# Changing a nanobody against a Prevotellaceae DUF3127 protein

The target is a DUF3127 domain-containing protein from Prevotellaceae.

Target sequence, possibly a single domain: MIHIEGPIIKILPEKSGISQSGREWRERDVVIEHVTSLQYPKNIVVTFRGAQVDVVNQLGNGDAVGCDISIDTREWQGRWFNAVTGYNLMKLK

Starting nanobody, numbered sequentially along the chain: QLQLVESGGGLVQAGGSMRLSCAASRNIDFYAMGWHRQAPGKQRELVAKIVFTSADYADSVKGRFTISRDNTKNTVYLQMNSLKVEDTAVYYCAARELMKPTVYWGQGTQVTVSS

Predicted structure:
Amino acid sequence: MIHIEGPIIKILPEKSGISQSGREWRERDVVIEHVTSLQYPKNIVVTFRGAQVDVVNQLGNGDAVGCDISIDTREWQGRWFNAVTGYNLMKLK
Amino acid sequence: QLQLVESGGGLVQAGGSMRLSCAASRNIDFYAMGWHRQAPGKQRELVAKIVFTSADYADSVKGRFTISRDNTKNTVYLQMNSLKVEDTAVYYCAARELMKPTVYWGQGTQVTVSS
């Protein structure tokens, strides 16, 4: 996994549902600016799931955070998308 | 369009302090704000930036410079302490709306540090 750090610039609405097995699932996407540059920022959307959503829910825009990311690729209707999942989310300082 | 006007530059003795201000023409709540500087014959370099409350600094100014913002006044500040001759440059305010590519620049303010 790759480690990233930076300020949170947007927190998207929580999503939830019930799986085929009856388990509740939760996820929340967070946009992190993970390269220190004013002119050429690198923003990454990171999906946090399950108990990590509770950590996200204690954070806000401007909080400096660190996390580990796993990248996986999915195909949908002939298009390929990278999915970025976050782990070990923590507020820095 | 966003307009940025710097002020507060001038002549200061080495070891002294100076505060730069950058007044924005509209609300800056969702802008990354920063200061760059350019000495004669050198490339423009990032000095400090602030995204919401998260500030970052160039290594050459850490511990000496502080960036801050007052969103109620649409204004960003750079407090410069323990000034050195090598801090002599034109200082530019810069702003970029979050998640957008366009960078707005001020016209710059001269800071001269004499020994």

All structures and binding outcomes here are computed predictions, not laboratory measurements.

## Candidate 1: V51T+F52L

V51T+F52L, in the nanobody's CDR2 loop, is predicted to diminish binding relative to the starting design, which remains the baseline. Originally, V51 rests against target P7, and F52 against target I9, N61 and G62. The candidate cannot be placed reliably on the target, so its contacts are unknown. Either the added polarity or the missing ring could be responsible.

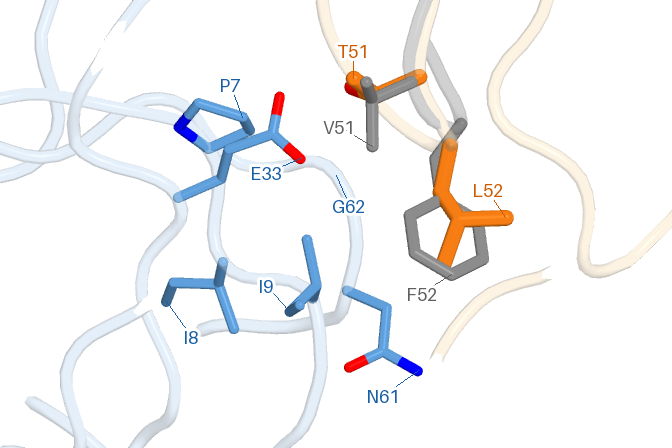
V51T+F52L overlaid on the baseline pose near target P7, I9, N61 and G62, with old side chains gray, new ones orange and target residues blue. These views use one predicted model apiece and draw its polar contacts as dashes; the text counts only contacts that most of the models share.

## Candidate 2: A94T+R96N

The CDR3 pair A94T+R96N is computed to be unfavorable. A94 only grazes target L38, but R96 forms a salt bridge with target E33, hydrogen-bonds to the L38 backbone and leans on P41. No dependable pose emerges afterward. Asparagine lacks arginine's charge and reach, a plausible cause, though A94T may also contribute.

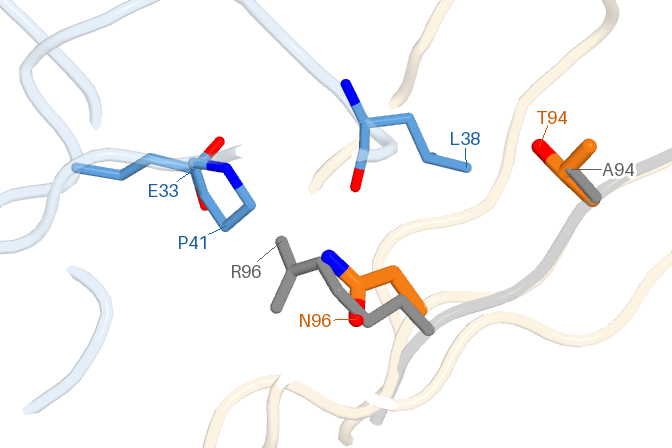
A94T+R96N overlaid on the baseline pose, with target E33, L38 and P41.

## Candidate 3: F52S

On its own, F52S is predicted to diminish binding. Serine is small and polar, whereas phenylalanine spreads a broad nonpolar face over target I9, N61 and G62. The new pose is uncertain, but this isolated change suggests that covering that patch matters.

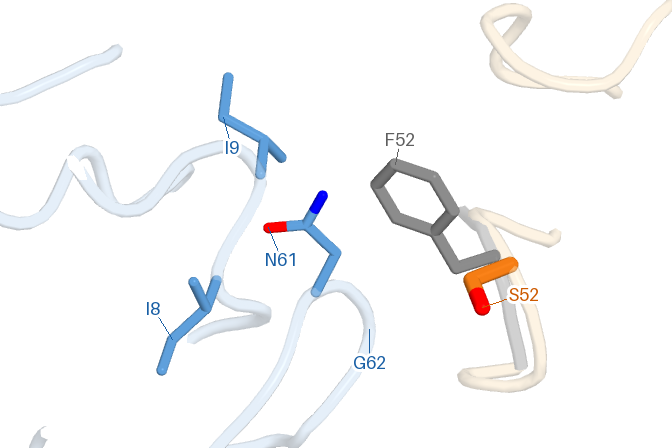
F52S overlaid on the baseline pose beside target I9, N61 and G62.

## Candidate 4: G34S

G34S, in CDR1, is computed to be unfavorable. The glycine lies just within reach of target L38, and the serine version has no trustworthy pose. Glycine takes up minimal room and permits unusual backbone angles, so even a small side chain might crowd the site or disturb the nanobody's shape.

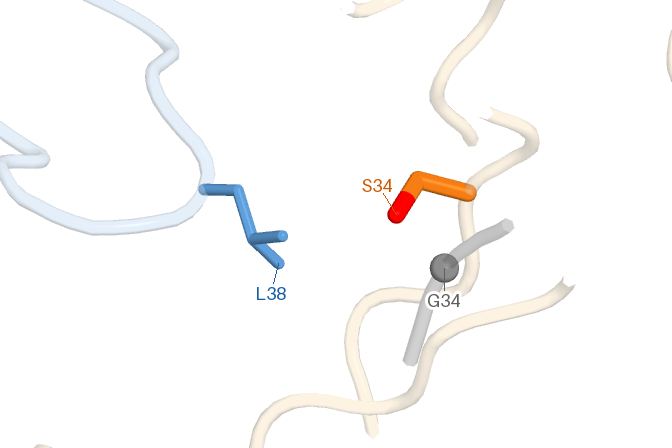
G34S next to target L38.

## Candidate 5: G34E+R96H

Together, G34E+R96H are predicted to diminish binding. The candidate's contacts cannot be assigned with confidence. Glutamate puts a charge where glycine skimmed the nonpolar target L38, while histidine, shorter than arginine and mostly neutral, seems unlikely to keep the salt bridge to target E33. The two effects cannot be separated here.

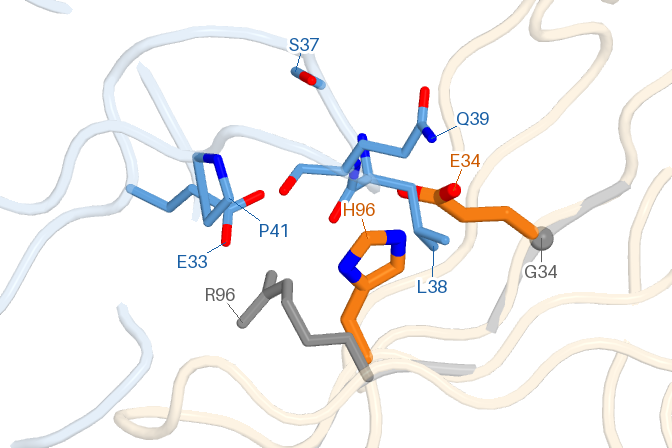
G34E+R96H overlaid on the baseline pose near target E33, L38 and P41.

## Candidate 6: F52T+T53N

The computed effect of F52T+T53N in CDR2 is unfavorable. The pair removes the ring that covers target I9, N61 and G62 and replaces T53, which only brushes target G62. Without a reliable pose the cause is uncertain, but F52S makes the lost ring the likelier suspect.

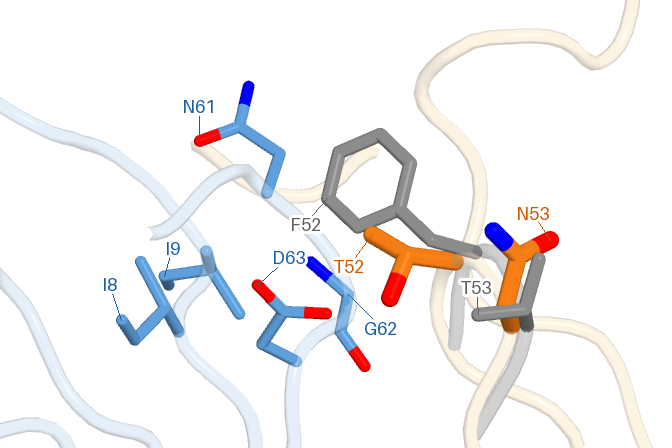
F52T+T53N overlaid on the baseline pose, with target I9, N61, G62 and D63.

## Candidate 7: F52Y

F52Y is predicted to boost binding greatly. Tyrosine keeps the ring against target I9, N61 and G62 and adds a hydrogen bond to the I9 backbone. Nanobody K49 also gains a hydrogen bond to target T36. Serine and threonine carry hydroxyls too, so the benefit probably comes from holding one at the tip of a ring, within reach of the target strand. This candidate becomes the baseline.

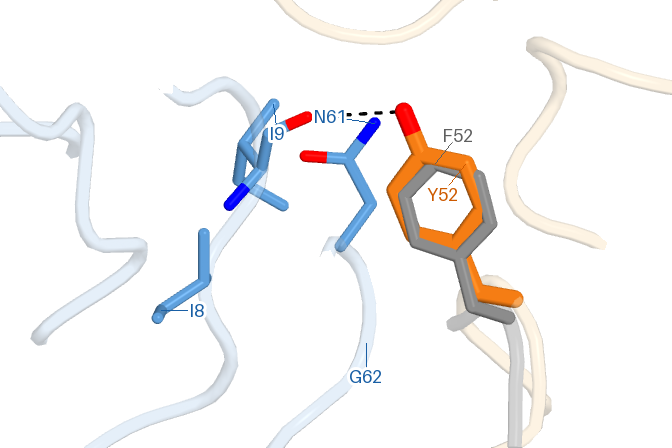
F52Y among target I8, I9, N61 and G62.

## Candidate 8: V51T

Added to the new baseline, V51T is computed to be strongly unfavorable. Valine sits against the nonpolar ring of target P7, and with threonine the complex has no well-defined arrangement. The two side chains are nearly the same shape, differing by a hydroxyl in place of a methyl, which points to polarity as the problem.

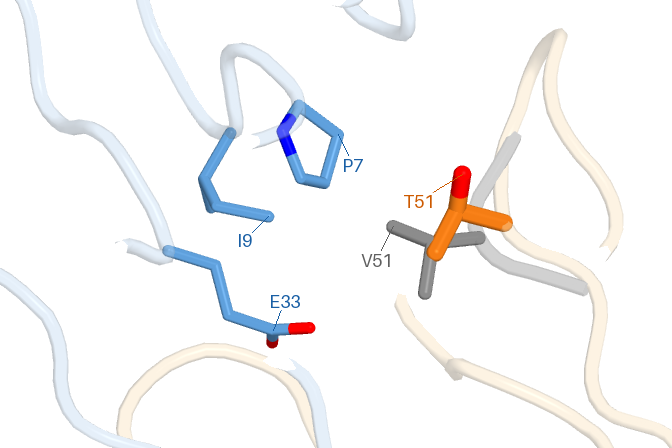
V51T overlaid on the baseline pose beside target P7, I9 and E33.

## Candidate 9: F30Y+Y52F

F30Y+Y52F is predicted to diminish binding. Position 30 in CDR1 makes no consistent target contact with either residue. Restoring F52 keeps contact with target N61 and G62 but gives up the hydrogen bond and packing at I9, and nanobody K49 loses its hydrogen bond to target T36. This supports the value of the Y52 hydroxyl, although an indirect effect of F30Y remains possible.

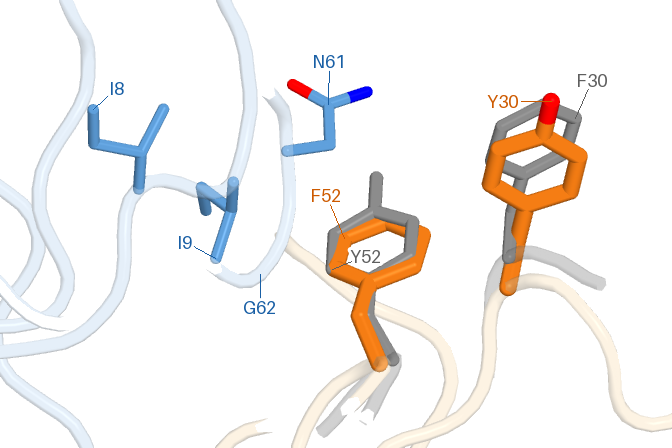
F30Y+Y52F, with target I8, I9, N61 and G62.

## Candidate 10: G34K

G34K is predicted to diminish binding sharply. A long, positively charged side chain replaces the glycine bordering target L38, and no credible pose results. Since even serine is unfavorable here, lack of room seems a better explanation than charge alone.

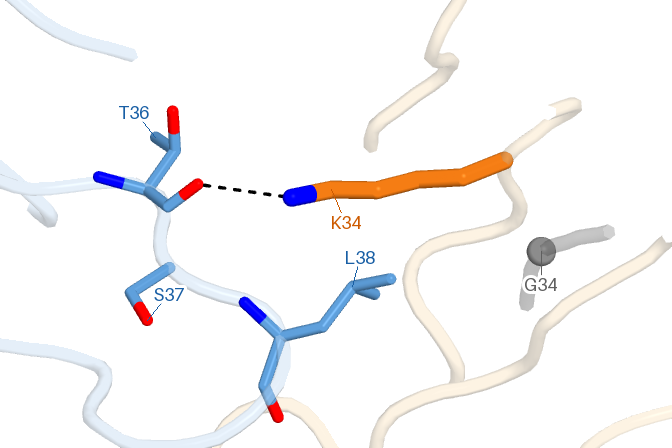
G34K beside target T36, S37 and L38.

## Candidate 11: S54D

In CDR2, S54D is computed to be highly unfavorable. Serine makes only glancing contact with target P7 and G62, and the aspartate version cannot be positioned with confidence. A carboxylate is costly to strip of water, and neither proline nor glycine offers a compensating charge, which may explain the penalty.

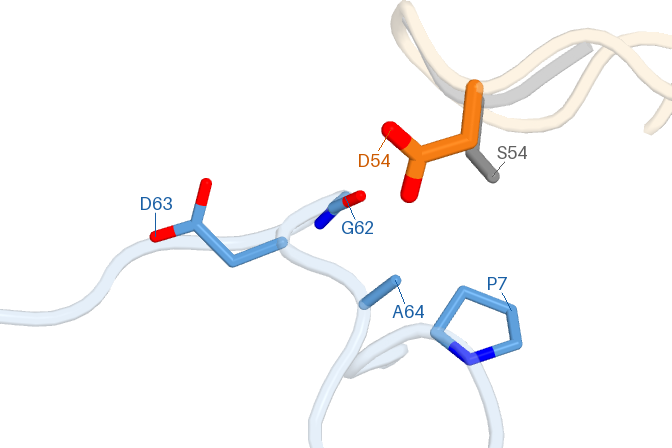
S54D overlaid on the baseline pose near target P7, G62, D63 and A64.

## Candidate 12: G34Y

The computed result for G34Y is strongly unfavorable. Where glycine hardly reached target L38, tyrosine lies against S37 and L38 and hydrogen-bonds to the T36 backbone. Nanobody R96, V103 and W105 also gain packing with L38. However, nanobody K49 loses its packing with target S37 and L38, and W105 leaves target Q39. The ring may force this target loop into a poorer fit: new contacts need not make a better interface.

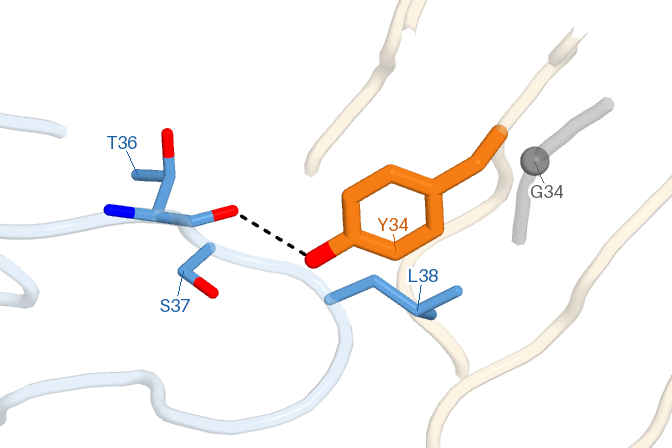
G34Y with target T36, S37 and L38.

## Candidate 13: V103Y

V103Y, in CDR3, is predicted to diminish binding greatly. Tyrosine presses against target L38 and Q39, which valine only skims. Meanwhile, nanobody W105 loses its contact with Q39, and nanobody K49 its hydrogen bond to target T36. As with G34Y, added bulk beside this loop appears to come at the expense of existing interactions.

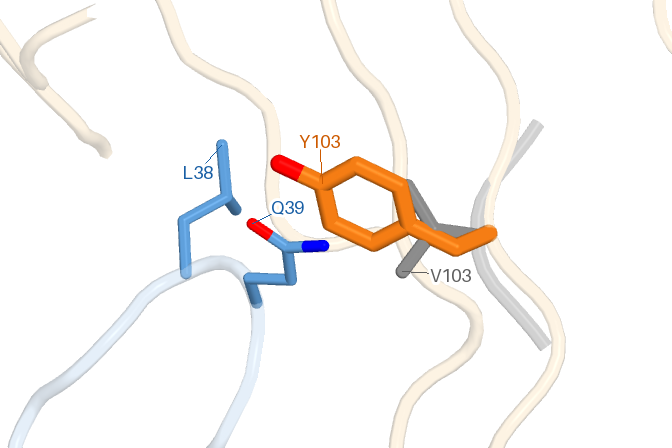
V103Y beside target L38 and Q39.

## Candidate 14: M99Y

The CDR3 change M99Y is computed to be unfavorable. Methionine lies against target I9, and tyrosine keeps that contact while also reaching target K10. The contacts alone do not explain the result, though a rigid ring may fit less comfortably than a flexible chain.

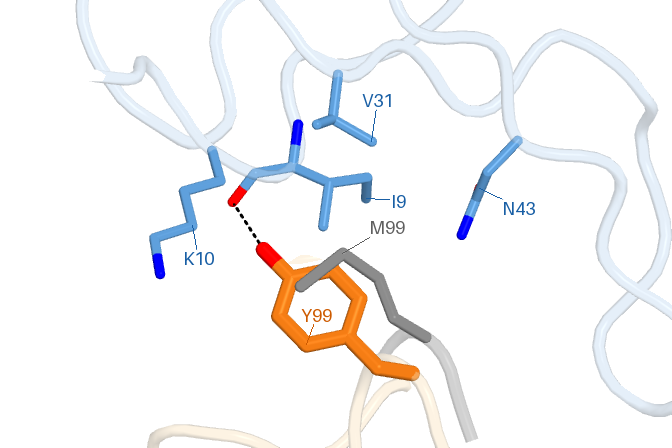
M99Y near target I9, K10, V31 and N43.

## Candidate 15: V51I+S54Y

V51I+S54Y is predicted to boost binding. Y54 settles against target P7, G62 and A64, where serine had only faint contact with the first two. I51 trades valine's firm contact with P7 for light touches on target P7, I9, E33, T36 and G62, and nanobody K49 loses packing with target S37 and L38. The new ring plausibly covers these small strand residues better, but neither change is tested alone. Both enter the baseline.

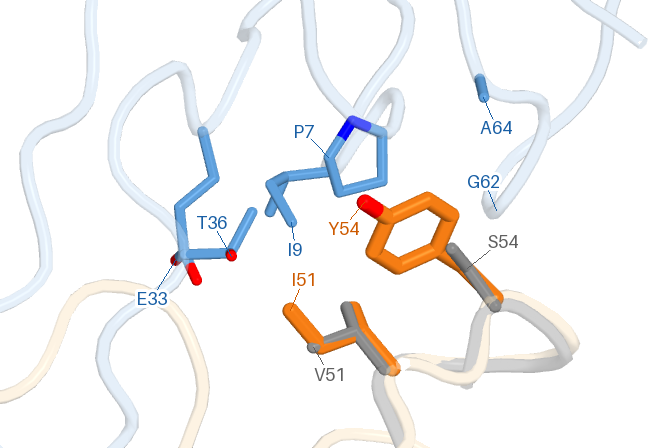
V51I+S54Y among target P7, I9, E33, T36, G62 and A64.

## Candidate 16: M99L

M99L is computed to be favorable. In the current baseline, methionine contacts target I9 and V31. Leucine keeps I9 and meets target N43 instead, while nanobody I51 gains firmer contact with target T36. Leucine is similarly nonpolar but less flexible, so it may fit this surface with less loss of freedom. The change is carried forward.

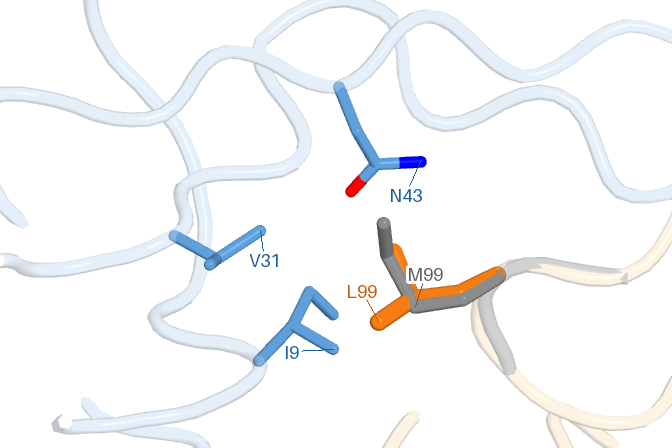
M99L with target I9, V31 and N43.

## Candidate 17: A32G+V103D

Combining A32G+V103D is predicted to diminish binding. Position 32 in CDR1 stays in marginal contact with target L38, while D103 only grazes target Q39, against which valine now rests. Nanobody R96 loses its salt bridge to target E33 and its hydrogen bond to the L38 backbone, and nanobody I51 loses packing with target T36. These indirect losses probably matter, but either change could cause them.

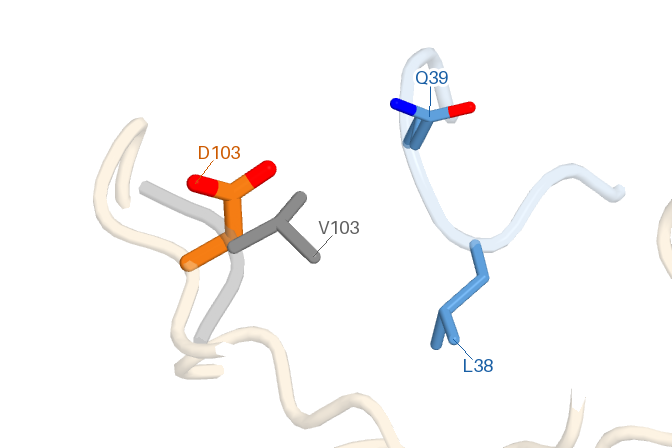
V103D next to target L38 and Q39.

## Candidate 18: I51M+L99F

I51M+L99F is computed to be strongly unfavorable. Position 51 shifts from target T36 to P7, I9 and E33. Position 99 keeps target I9 but exchanges N43 for K10 and V31. Nearby, nanobody R96 loses packing with target L38, and nanobody L98 with target I9. Together with M99Y, this hints that rings suit position 99 poorly, though I51M may share the blame.

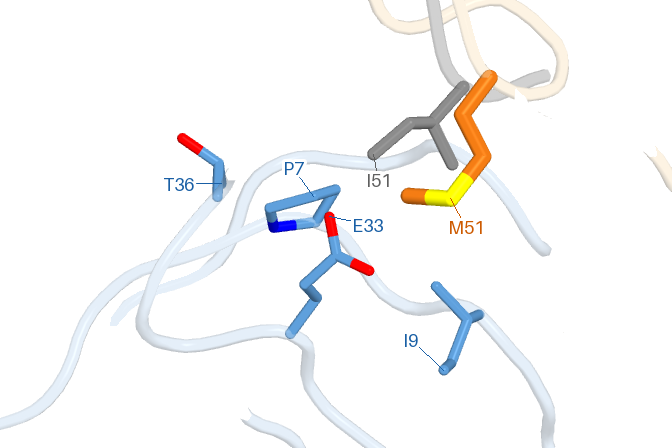
I51M among target P7, I9, E33 and T36.

## The resulting design: V51I+F52Y+S54Y+M99L

Candidate 16 is the best overall. Its accumulated changes are predicted to boost binding greatly over the starting nanobody, and its interface is modelled with confidence.

Final sequence: QLQLVESGGGLVQAGGSMRLSCAASRNIDFYAMGWHRQAPGKQRELVAKIIYTYADYADSVKGRFTISRDNTKNTVYLQMNSLKVEDTAVYYCAARELLKPTVYWGQGTQVTVSS

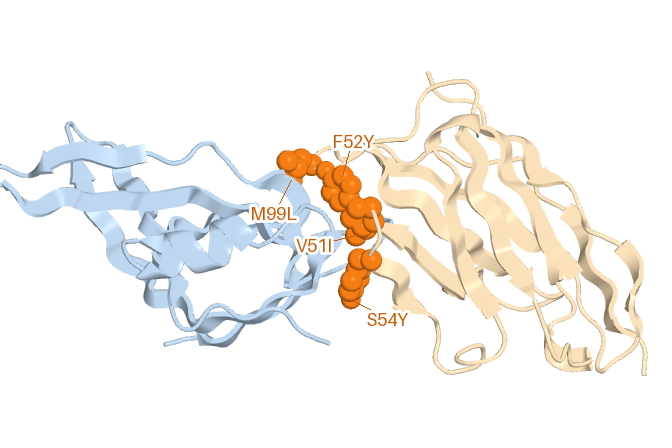
The whole final complex, with the target pale blue, the nanobody pale orange and side chains that differ from the start as orange spheres.

## What this target wants from a binder

Over the target's strands, the predictions favor aromatic and nonpolar side chains. The clearest preference is tyrosine at nanobody position 52, covering target I9, N61 and G62 while hydrogen-bonding to the I9 backbone. Isoleucine at 51 and tyrosine at 54 are favored as a pair, together meeting target P7, T36 and A64. Leucine is the best residue tried at 99, where it joins nanobody L98 against target I9.

Around target E33 and the following loop, the predictions favor keeping the original residues. Nanobody R96 supplies a long, positive side chain that pairs with E33 and hydrogen-bonds to the backbone of target S37 and L38, while nanobody K49 hydrogen-bonds to target T36. Framework H36 rests against target L38, and nanobody V103 and W105 against target Q39. Glycine at nanobody position 34 is preferred to every replacement tried.

The predictions disfavor losing the ring at nanobody position 52, threonine at 51, aspartate at 54 and tyrosine at 99 or 103. Replacing R96 also looks costly, though it is only tested alongside other changes. Overall, they favor extending coverage of the target's strands while preserving the salt bridge and hydrogen bonds already in place.